The binder covers a patch of strands and loops on a DUF4365 domain-containing protein from Actinomycetes, where prolines and aromatic side chains lie among charged ones. The binder is a nanobody, numbered sequentially along its chain. Every structure and binding outcome here is a computational prediction, with nothing measured.

Target: MRVLLYDAHIMQQKPTSSPTGQQKEWFSRTFLVGVAAAAGYPVEIRLNDVNGVDATVHDGGIQTDWQLKGTSAPEFSEDGETLYFDLDVRTYNLFIGDRNASAFLGVVLMPPDPRHWTATSRRSLNLRHGGYWQKITGMPATTNTSSIRIHLPMNQRLSPDEIRAIMTDERKRICA

Starting nanobody: EVQLVESGGGLVQAGGSLRLSCVASGITISDDWMAWYRQPPGNERDWVATILYSATEYADSVKGRFTVSRDNAKNTLYLQMNSLEPEDTATYYCWDFDEAIWGQGTLVTVSS

A model of the two together, with the target as the first chain:
């Protein structure tokens, strides 16, 4: 049995380099990768992308661009059927404009403690919990200077069927 | 078939206490990520408290006054609300993150 006290003592003396924000980002991307792969689409993860695109879903020459966010304390509409997320205006402005690939926001709900993000059994690995999406491209311009509240309908789930519908719609848009 | 049902709301004077219950049926909530939300009239649903296993978190506005807990044998989530203030007046909802379902809500009115 290893003595955890030795490691805990060392950890207390370092500045926290808590990757919680970065951890949330990487964990959120796994949801898109998983559901897109199950729908038959490869996903390109973008490292060092300053334009707000974390991932691109590919169907041959057809693409959609994605930013993935995680939250542990989401806000909901009055009727509880819409998830709210405040997206930074810089990303919003890049996403609403004329683009080759339509741009999407995905929001993944996850517990505050990373130790609870996964549950492993003899038969499965569960990722907790799920995600919702909204298309940003085509939304109206804003006068906001910092953030804009995006409405994500709770019936727009990150799932293989939803990703397939999104990519089908993008193909129709490009080929029209 | 799957339901969350809140109860225990009512009218209470400022400084008073209430205990809300959320009874689950059709599912077992013992391992679920659960939360209490509240909705002041005409407003969005604001997060109040979260529980997962033994870990709890609270909104700043209720920290020290409210306690979330769970009784797995009764498949029930609780919210103990102490030192109630008029700004705590709202409909309180139980939310299950694992199942993505809401309860129907229970009204709490705190009179000054």
């Amino acid at each position: 049995m290893r003595v955890l006290l030795y490691d805990a003592h060392i950890m207390q003396q370092k500045p926290t380099s808590s990757p919680t924000g970065q951890q949330k980002e990487w964990f959120s991307r796994t949801f898109l990768v998983g559901v897109a792969a199950a729908a038959g689409y490869p996903v390109e993860i973008r490292l060092n992308d300053v334009n707000g695109v974390d991932a691109t879903v590919h169907d041959g020459g057809i693409q959609t661009d994605w930013q993935l966010k995680g939250t542990s304390a989401p806000e909901f509409s009055e009727d509880g059927e819409t998830l709210y997320f405040d997206l930074d205006v810089r990303t919003y402005n890049l996403f609403i404009g004329d683009r080759n690939a339509s741009a999407f926001l995905g929001v993944v709900l996850m517990p505050p403690d990373p130790r609870h993000w996964t549950a492993t059994s003899r038969r499965s690995l569960n990722l907790r919990h799920g995600g919702y999406w909204q298309k940003i491209t085509g939304m109206p311009a804003t006068t906001n200077t910092s953030s804009i509240r995006i409405h994500l309908p709770m019936n727009q789930r990150l799932s293989p069927d939803e990703i397939r519908a999104i990519m089908t719609d993008e193909r129709k848009r490009i080929c029209a | 078939e799957v339901q969350l049902v809140e109860s225990g709301g009512g009218l209470v004077q400022a400084g008073g206490s209430l205990r809300l219950s959320c009874v689950a049926s059709g599912i077992t909530i013992s391992d679920d990520w659960m939360a209490w939300y509240r909705q002041p009239p005409g407003n969005e649903r604001d997060w109040v408290a979260t529980i997962l296993y033994s870990a709890t978190e609270y909104a700043d506005s209720v920290k020290g006054r409210f306690t979330v807990s769970r009784d797995n044998a009764k498949n029930t989530l609780y919210l103990q609300m102490n030192s109630l203030e008029p700004e705590d007046t709202a409909t309180y909802y139980c939310w299950d993150f694992d199942e993505a379902i809401w309860g129907q809500g229970t009204l709490v009115t705190v009179s000054s």

The nanobody's framework lies along the target loop from Ala73 to Gly80. Its CDR1 and CDR2 meet the region around target Pro111, Pro112 and His116, while CDR3 reaches Pro74, Phe76, Leu109, His129 and Met154. All substitutions are in the nanobody, each round building on the best design so far.

## Round 1

Changing Trp95 to Tyr, Phe97 to Trp and Asp98 to Glu is predicted to diminish binding sharply. Originally, Trp95 rests against target Phe76 and Met154, Phe97 meets Pro74 and Leu109, and Asp98 hydrogen-bonds to His129. Although each substitution is conservative, the variant cannot be placed reliably, and the starting design stays.

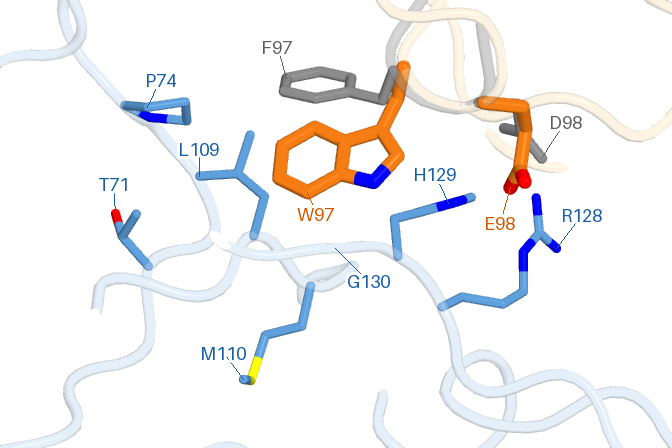
Phe97 to Trp and Asp98 to Glu, overlaid on the earlier pose near target Pro74, Leu109 and His129, with old side chains gray, new ones orange and target residues blue. Only one of the repeated predictions is pictured each time, with dashes for its possible hydrogen bonds; a bond that most other predictions lack is treated as absent in the text.

## Round 2

With Leu52 to Val, Glu57 to Asp and Phe97 to Leu, predicted binding is much weaker. Smaller side chains may fall short of target Pro111 and His116, Pro112, and Pro74 and Leu109, respectively, but there is no dependable pose to check. The starting design remains.

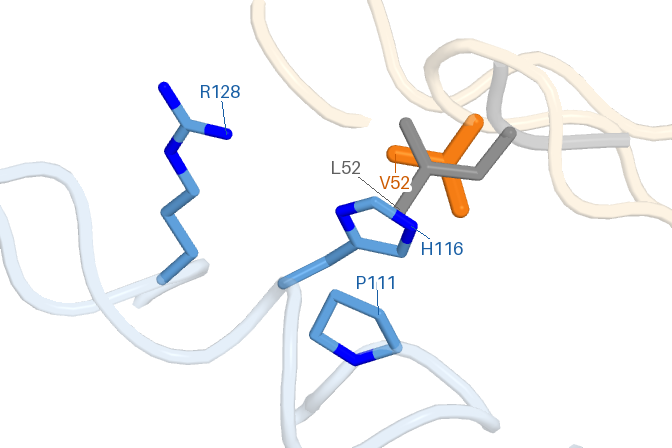
Leu52 to Val beside target Pro111, His116 and Arg128.

## Round 3

Leu52 to Glu, Tyr53 to Asn and Glu57 to Tyr together are predicted to boost binding. Glu52 keeps the leucine's contacts with target Pro111 and His116, and both it and Asn53 add hydrogen bonds to His116. Tyr57 takes over the contact with Pro112. In the framework, Arg45 gains packing against target Phe76, while Gln39 loses its hydrogen bond to the Glu78 backbone. Polar partners for the histidine and a ring against the proline could both contribute. This becomes the best design so far.

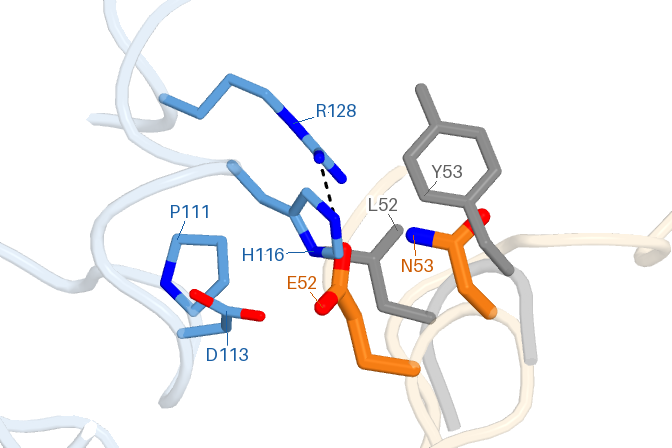
Leu52 to Glu and Tyr53 to Asn near target Pro111, His116 and Arg128.

## Round 4

Computed binding drops steeply with Trp33 to Leu, Tyr57 to Ala and Phe97 to Pro. Trp33 had spanned target Ser72, Leu109 through Pro112, and His129. Losing that broad ring along with the other aromatics probably removes too much contact surface, though the variant's position is uncertain. The round 3 design stays.

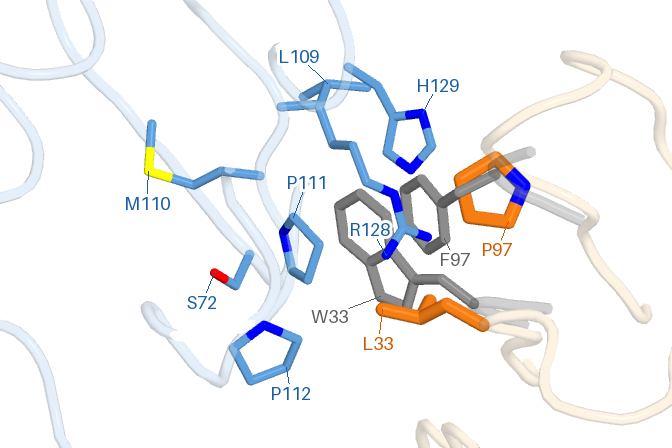
Trp33 to Leu and Phe97 to Pro, overlaid on the earlier pose near target Leu109, Pro111 and His129.

## Round 5

Reverting Tyr57 to Glu, on its own, makes the modelled interaction weaker. The tyrosine lies against target Pro112, which the glutamate here only grazes. Aromatic faces stack well on proline rings, a likely reason for the preference. Tyr57 is kept.

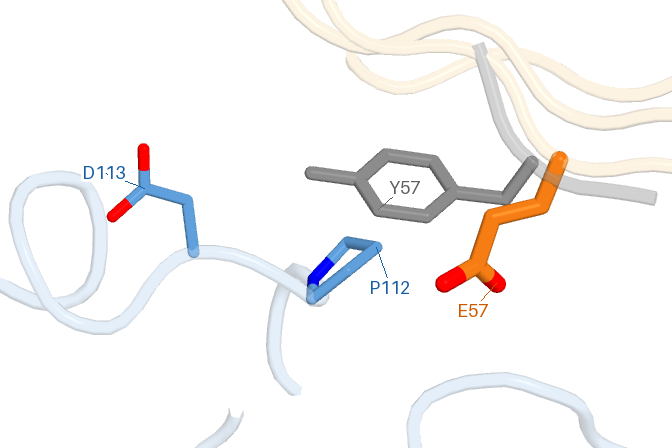
Tyr57 to Glu beside target Pro112 and Asp113.

## Round 6

The combination of Trp33 to Tyr, Asn53 to Glu and Trp95 to Gly is predicted to be strongly deleterious. It shrinks the ring at 33, replaces a hydrogen-bond partner of target His116 and removes the side chain covering Phe76 and Met154. No trustworthy complex emerges to separate these effects, and none is adopted.

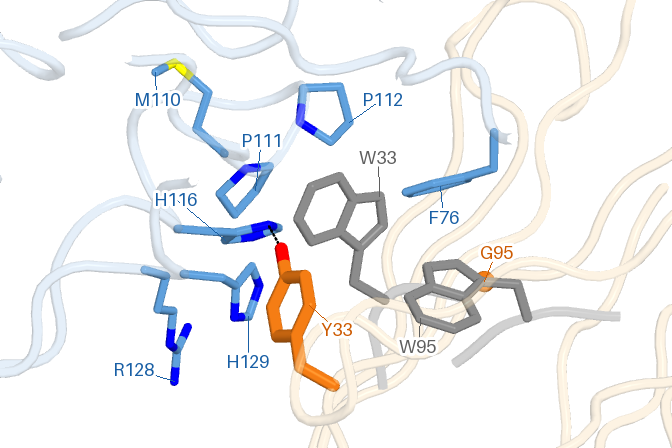
Trp33 to Tyr and Trp95 to Gly near target Phe76, Pro111 and His129.

## Round 7

After Glu52 to Lys, Tyr57 to Ser and Asp98 to Leu, predicted binding is far weaker. The old residues touched target Pro111 and His116, Pro112, and His129, respectively. Losing the ring at 57 may hurt, as may removing acids near target Arg128, but the new contacts cannot be established. The round 3 design stands.

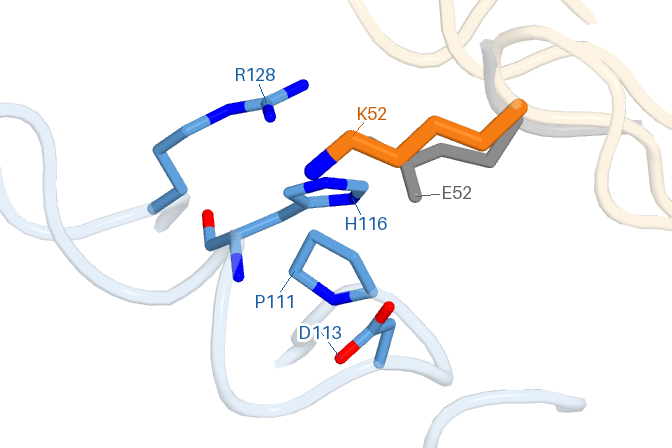
Glu52 to Lys, overlaid on the earlier pose near target His116 and Arg128.

## Round 8

With Ala100 to Leu alone, computed binding goes up. The alanine had no consistent target contact, whereas leucine brushes Tyr132 and Arg157. Nanobody Asp98 also regains a hydrogen bond to target His129. The larger side chain may help seat CDR3, although such light contacts explain the gain only partly. Leu100 joins the best design so far.

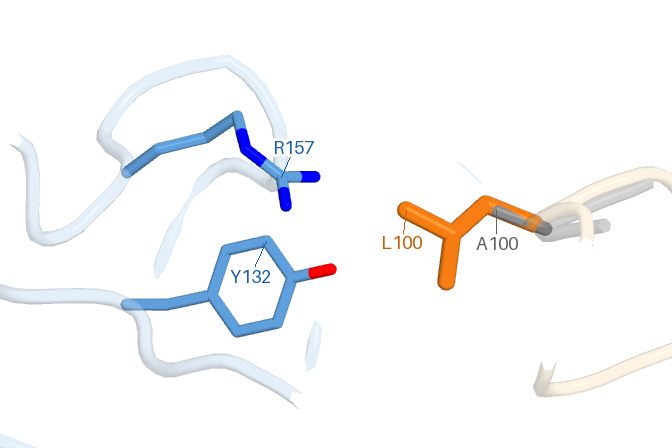
Ala100 to Leu near target Tyr132 and Arg157.

## Round 9

Thr50 to Ile, Asn53 to Val and Phe97 to Gly are together predicted to be neutral. Position 50 trades a faint touch on target Pro112 for packing against Ala73, and Val53 gives up the hydrogen bond to His116. Gly97 loses Pro74 and Leu109 and only skims His129, while Trp95 loses Met154. However, nanobody Trp33 now reaches Pro74, and Glu52 gains contact with Pro112 and a hydrogen bond to the Asp113 backbone. Gains seem to offset losses, so Phe97 is dispensable in this setting. The round 8 design stays.

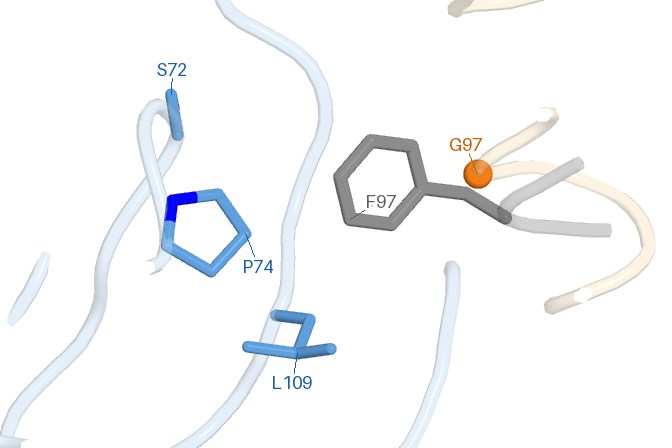
Phe97 to Gly beside target Ser72, Pro74 and Leu109.

## Round 10

The modelled interaction gets much weaker with Asn53 to His, Phe97 to Val and Leu100 to Asp. These alter a hydrogen-bond partner of target His116, the ring against Pro74 and Leu109, and the light contact with Tyr132 and Arg157. The pose is unreliable, and since glycine was tolerated at 97, lost bulk there is not a sufficient explanation. Nothing is carried forward.

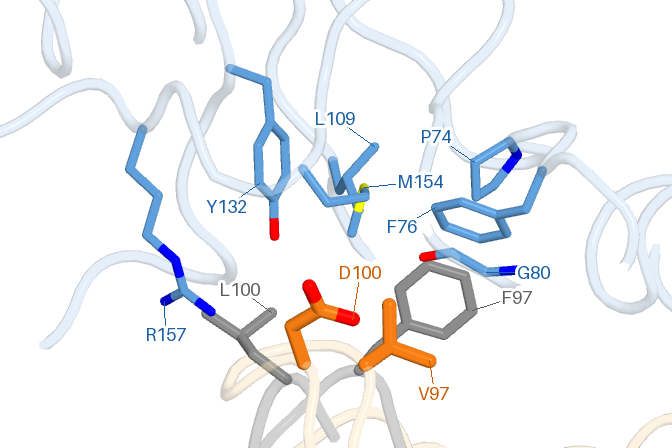
Phe97 to Val and Leu100 to Asp near target Pro74, Leu109, Tyr132 and Arg157.

## Round 11

Glu52 to Asp, Asn53 to Thr and Tyr57 to Arg are predicted to diminish binding. Asp52 still hydrogen-bonds to target His116 but shifts from Pro111 to Pro112, and Thr53 loses its bond to His116. Arg57 keeps contact with Pro112 and bonds to the backbones of Ser17 and Pro112. These new bonds apparently fail to repay the losses, and the round 8 design remains.

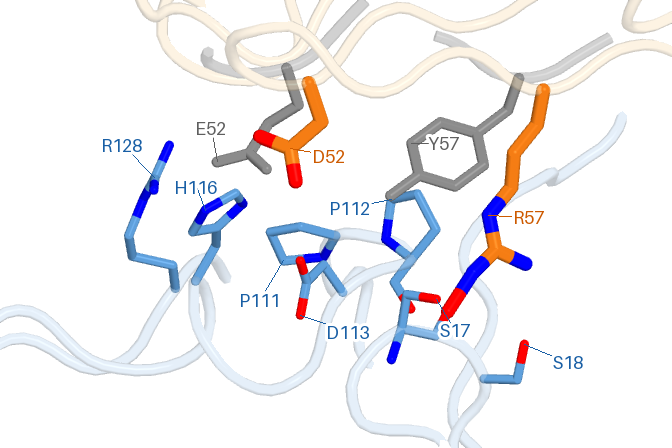
Glu52 to Asp and Tyr57 to Arg near target Ser17, Pro112 and His116.

## Round 12

Computed binding goes down with Glu52 to Leu, Tyr57 to Phe and Leu100 to Ile. Leu52 still touches target Pro111 and His116, Phe57 still covers Pro112, and Ile100 adds Met154 to the faint contacts at 100. The hydrogen bonds from position 52 to His116 and from Asp98 to His129 disappear. With packing largely preserved, those bonds are a plausible cause, and the variant is set aside.

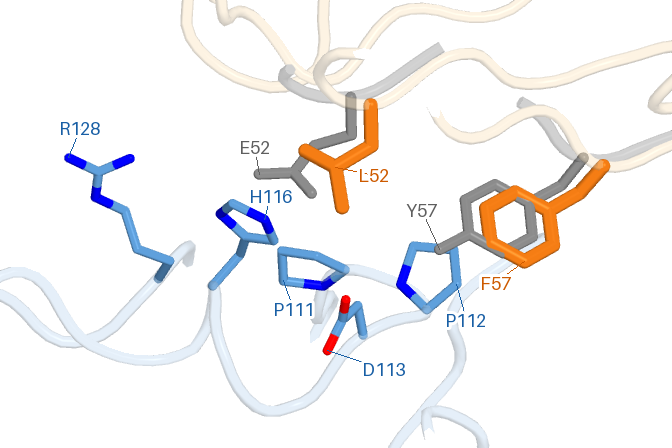
Glu52 to Leu and Tyr57 to Phe beside target Pro111, Pro112 and His116.

## Round 13

Trp33 to Phe, Glu52 to Val and Phe97 to Gln make predicted binding far weaker. Phenylalanine offers less surface to target Leu109 through Pro112, valine's side chain cannot hydrogen-bond to His116, and glutamine puts a polar group by Pro74. Without a credible pose, any of these could matter. The round 8 design is retained.

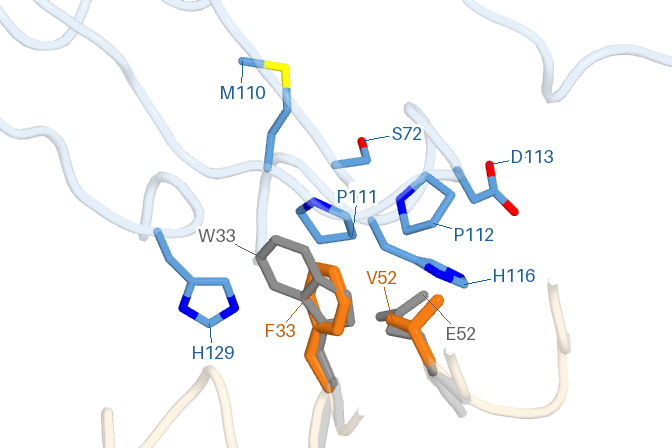
Trp33 to Phe and Glu52 to Val, overlaid on the earlier pose near target Pro111, His116 and His129.

## Round 14

Changing Tyr57 to His, Phe97 to Thr and Asp98 to Arg is predicted to be highly deleterious. The old residues met target Pro112, Pro74 and Leu109, and His129, respectively. An arginine at 98 might be repelled by target Arg128, but the variant's placement is too uncertain to tell. The best design so far is unchanged.

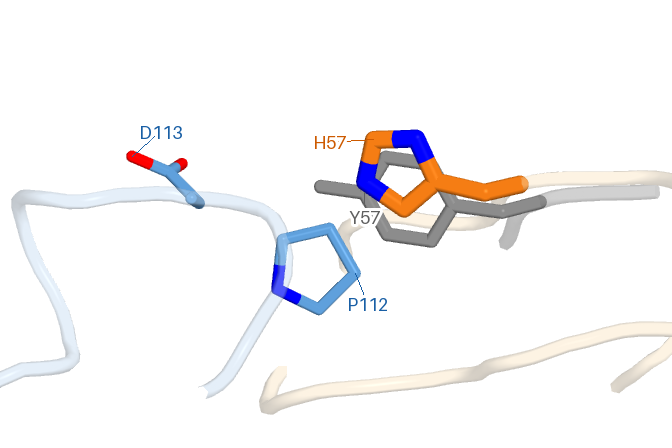
Tyr57 to His beside target Pro112 and Asp113.

## Round 15

With Asn53 to Lys, Ala55 to Ser and Glu99 to Asp, the modelled interaction gets stronger. Lys53 rests against target His116 in place of the asparagine's hydrogen bond, and brings a like charge close to Arg128. Positions 55 and 99 make no lasting target contact before or after. These contacts do not explain the gain, and all three substitutions are kept together.

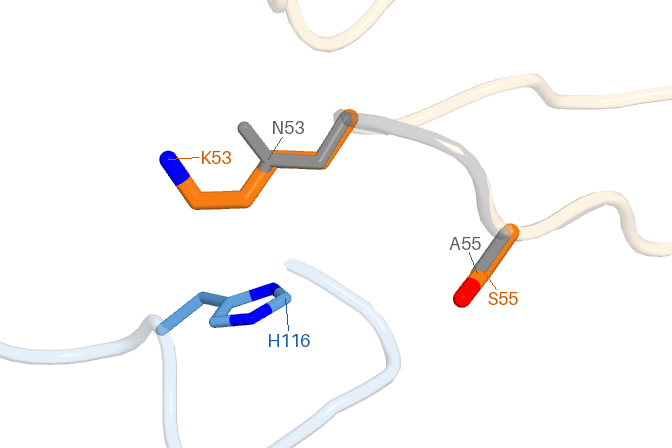
Asn53 to Lys and Ala55 to Ser near target His116.

## The resulting design

The round 15 design is the best overall, with a confidently modelled interface and much stronger predicted binding than the start. It carries Glu52, Lys53, Ser55, Tyr57, Asp99 and Leu100.

Final nanobody: EVQLVESGGGLVQAGGSLRLSCVASGITISDDWMAWYRQPPGNERDWVATIEKSSTYYADSVKGRFTVSRDNAKNTLYLQMNSLEPEDTATYYCWDFDDLIWGQGTLVTVSS

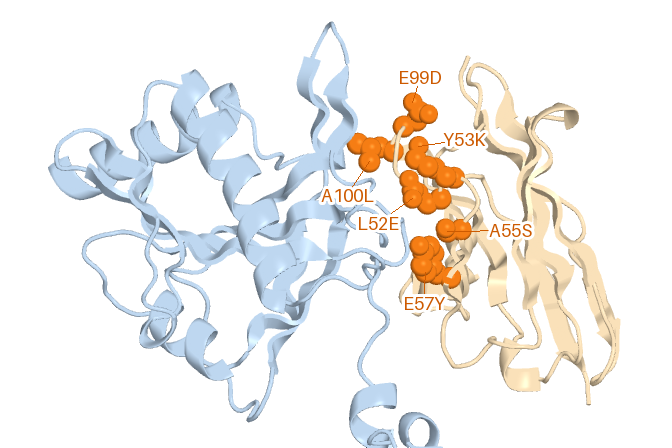
The final complex, with the target pale blue, the nanobody pale orange and side chains that differ from the start as orange spheres.

## What the target wants

The predictions favor broad aromatic contacts: nanobody Trp33 across target Leu109 through Pro112, Trp95 against Phe76 and Met154, and Tyr57 on Pro112. Tyrosine beats glutamate at 57 in a direct comparison, while the tryptophans were only replaced alongside other residues. Phe97 is the safer choice against Pro74 and Leu109, though glycine is tolerated in one combination.

Acids appear to suit nanobody positions 52 and 98. In the final model, Glu52 and Asp98 hydrogen-bond to target His116 and His129, respectively, and both form salt bridges with Arg128. Leucine is favored over alanine at 100, whereas position 53 need not hydrogen-bond to His116.

The framework, never varied, also carries the interface. Tyr37, Gln39, Arg45 and Trp102 bond to the backbone of the target loop from Pro74 to Gly80, Trp47 contacts Ala73, and Glu44 pairs with Arg149.

The predictions argue against shrinking either CDR tryptophan, removing or reversing the charges at 52 and 98, and replacing several contacting residues in CDR3 at once, even conservatively.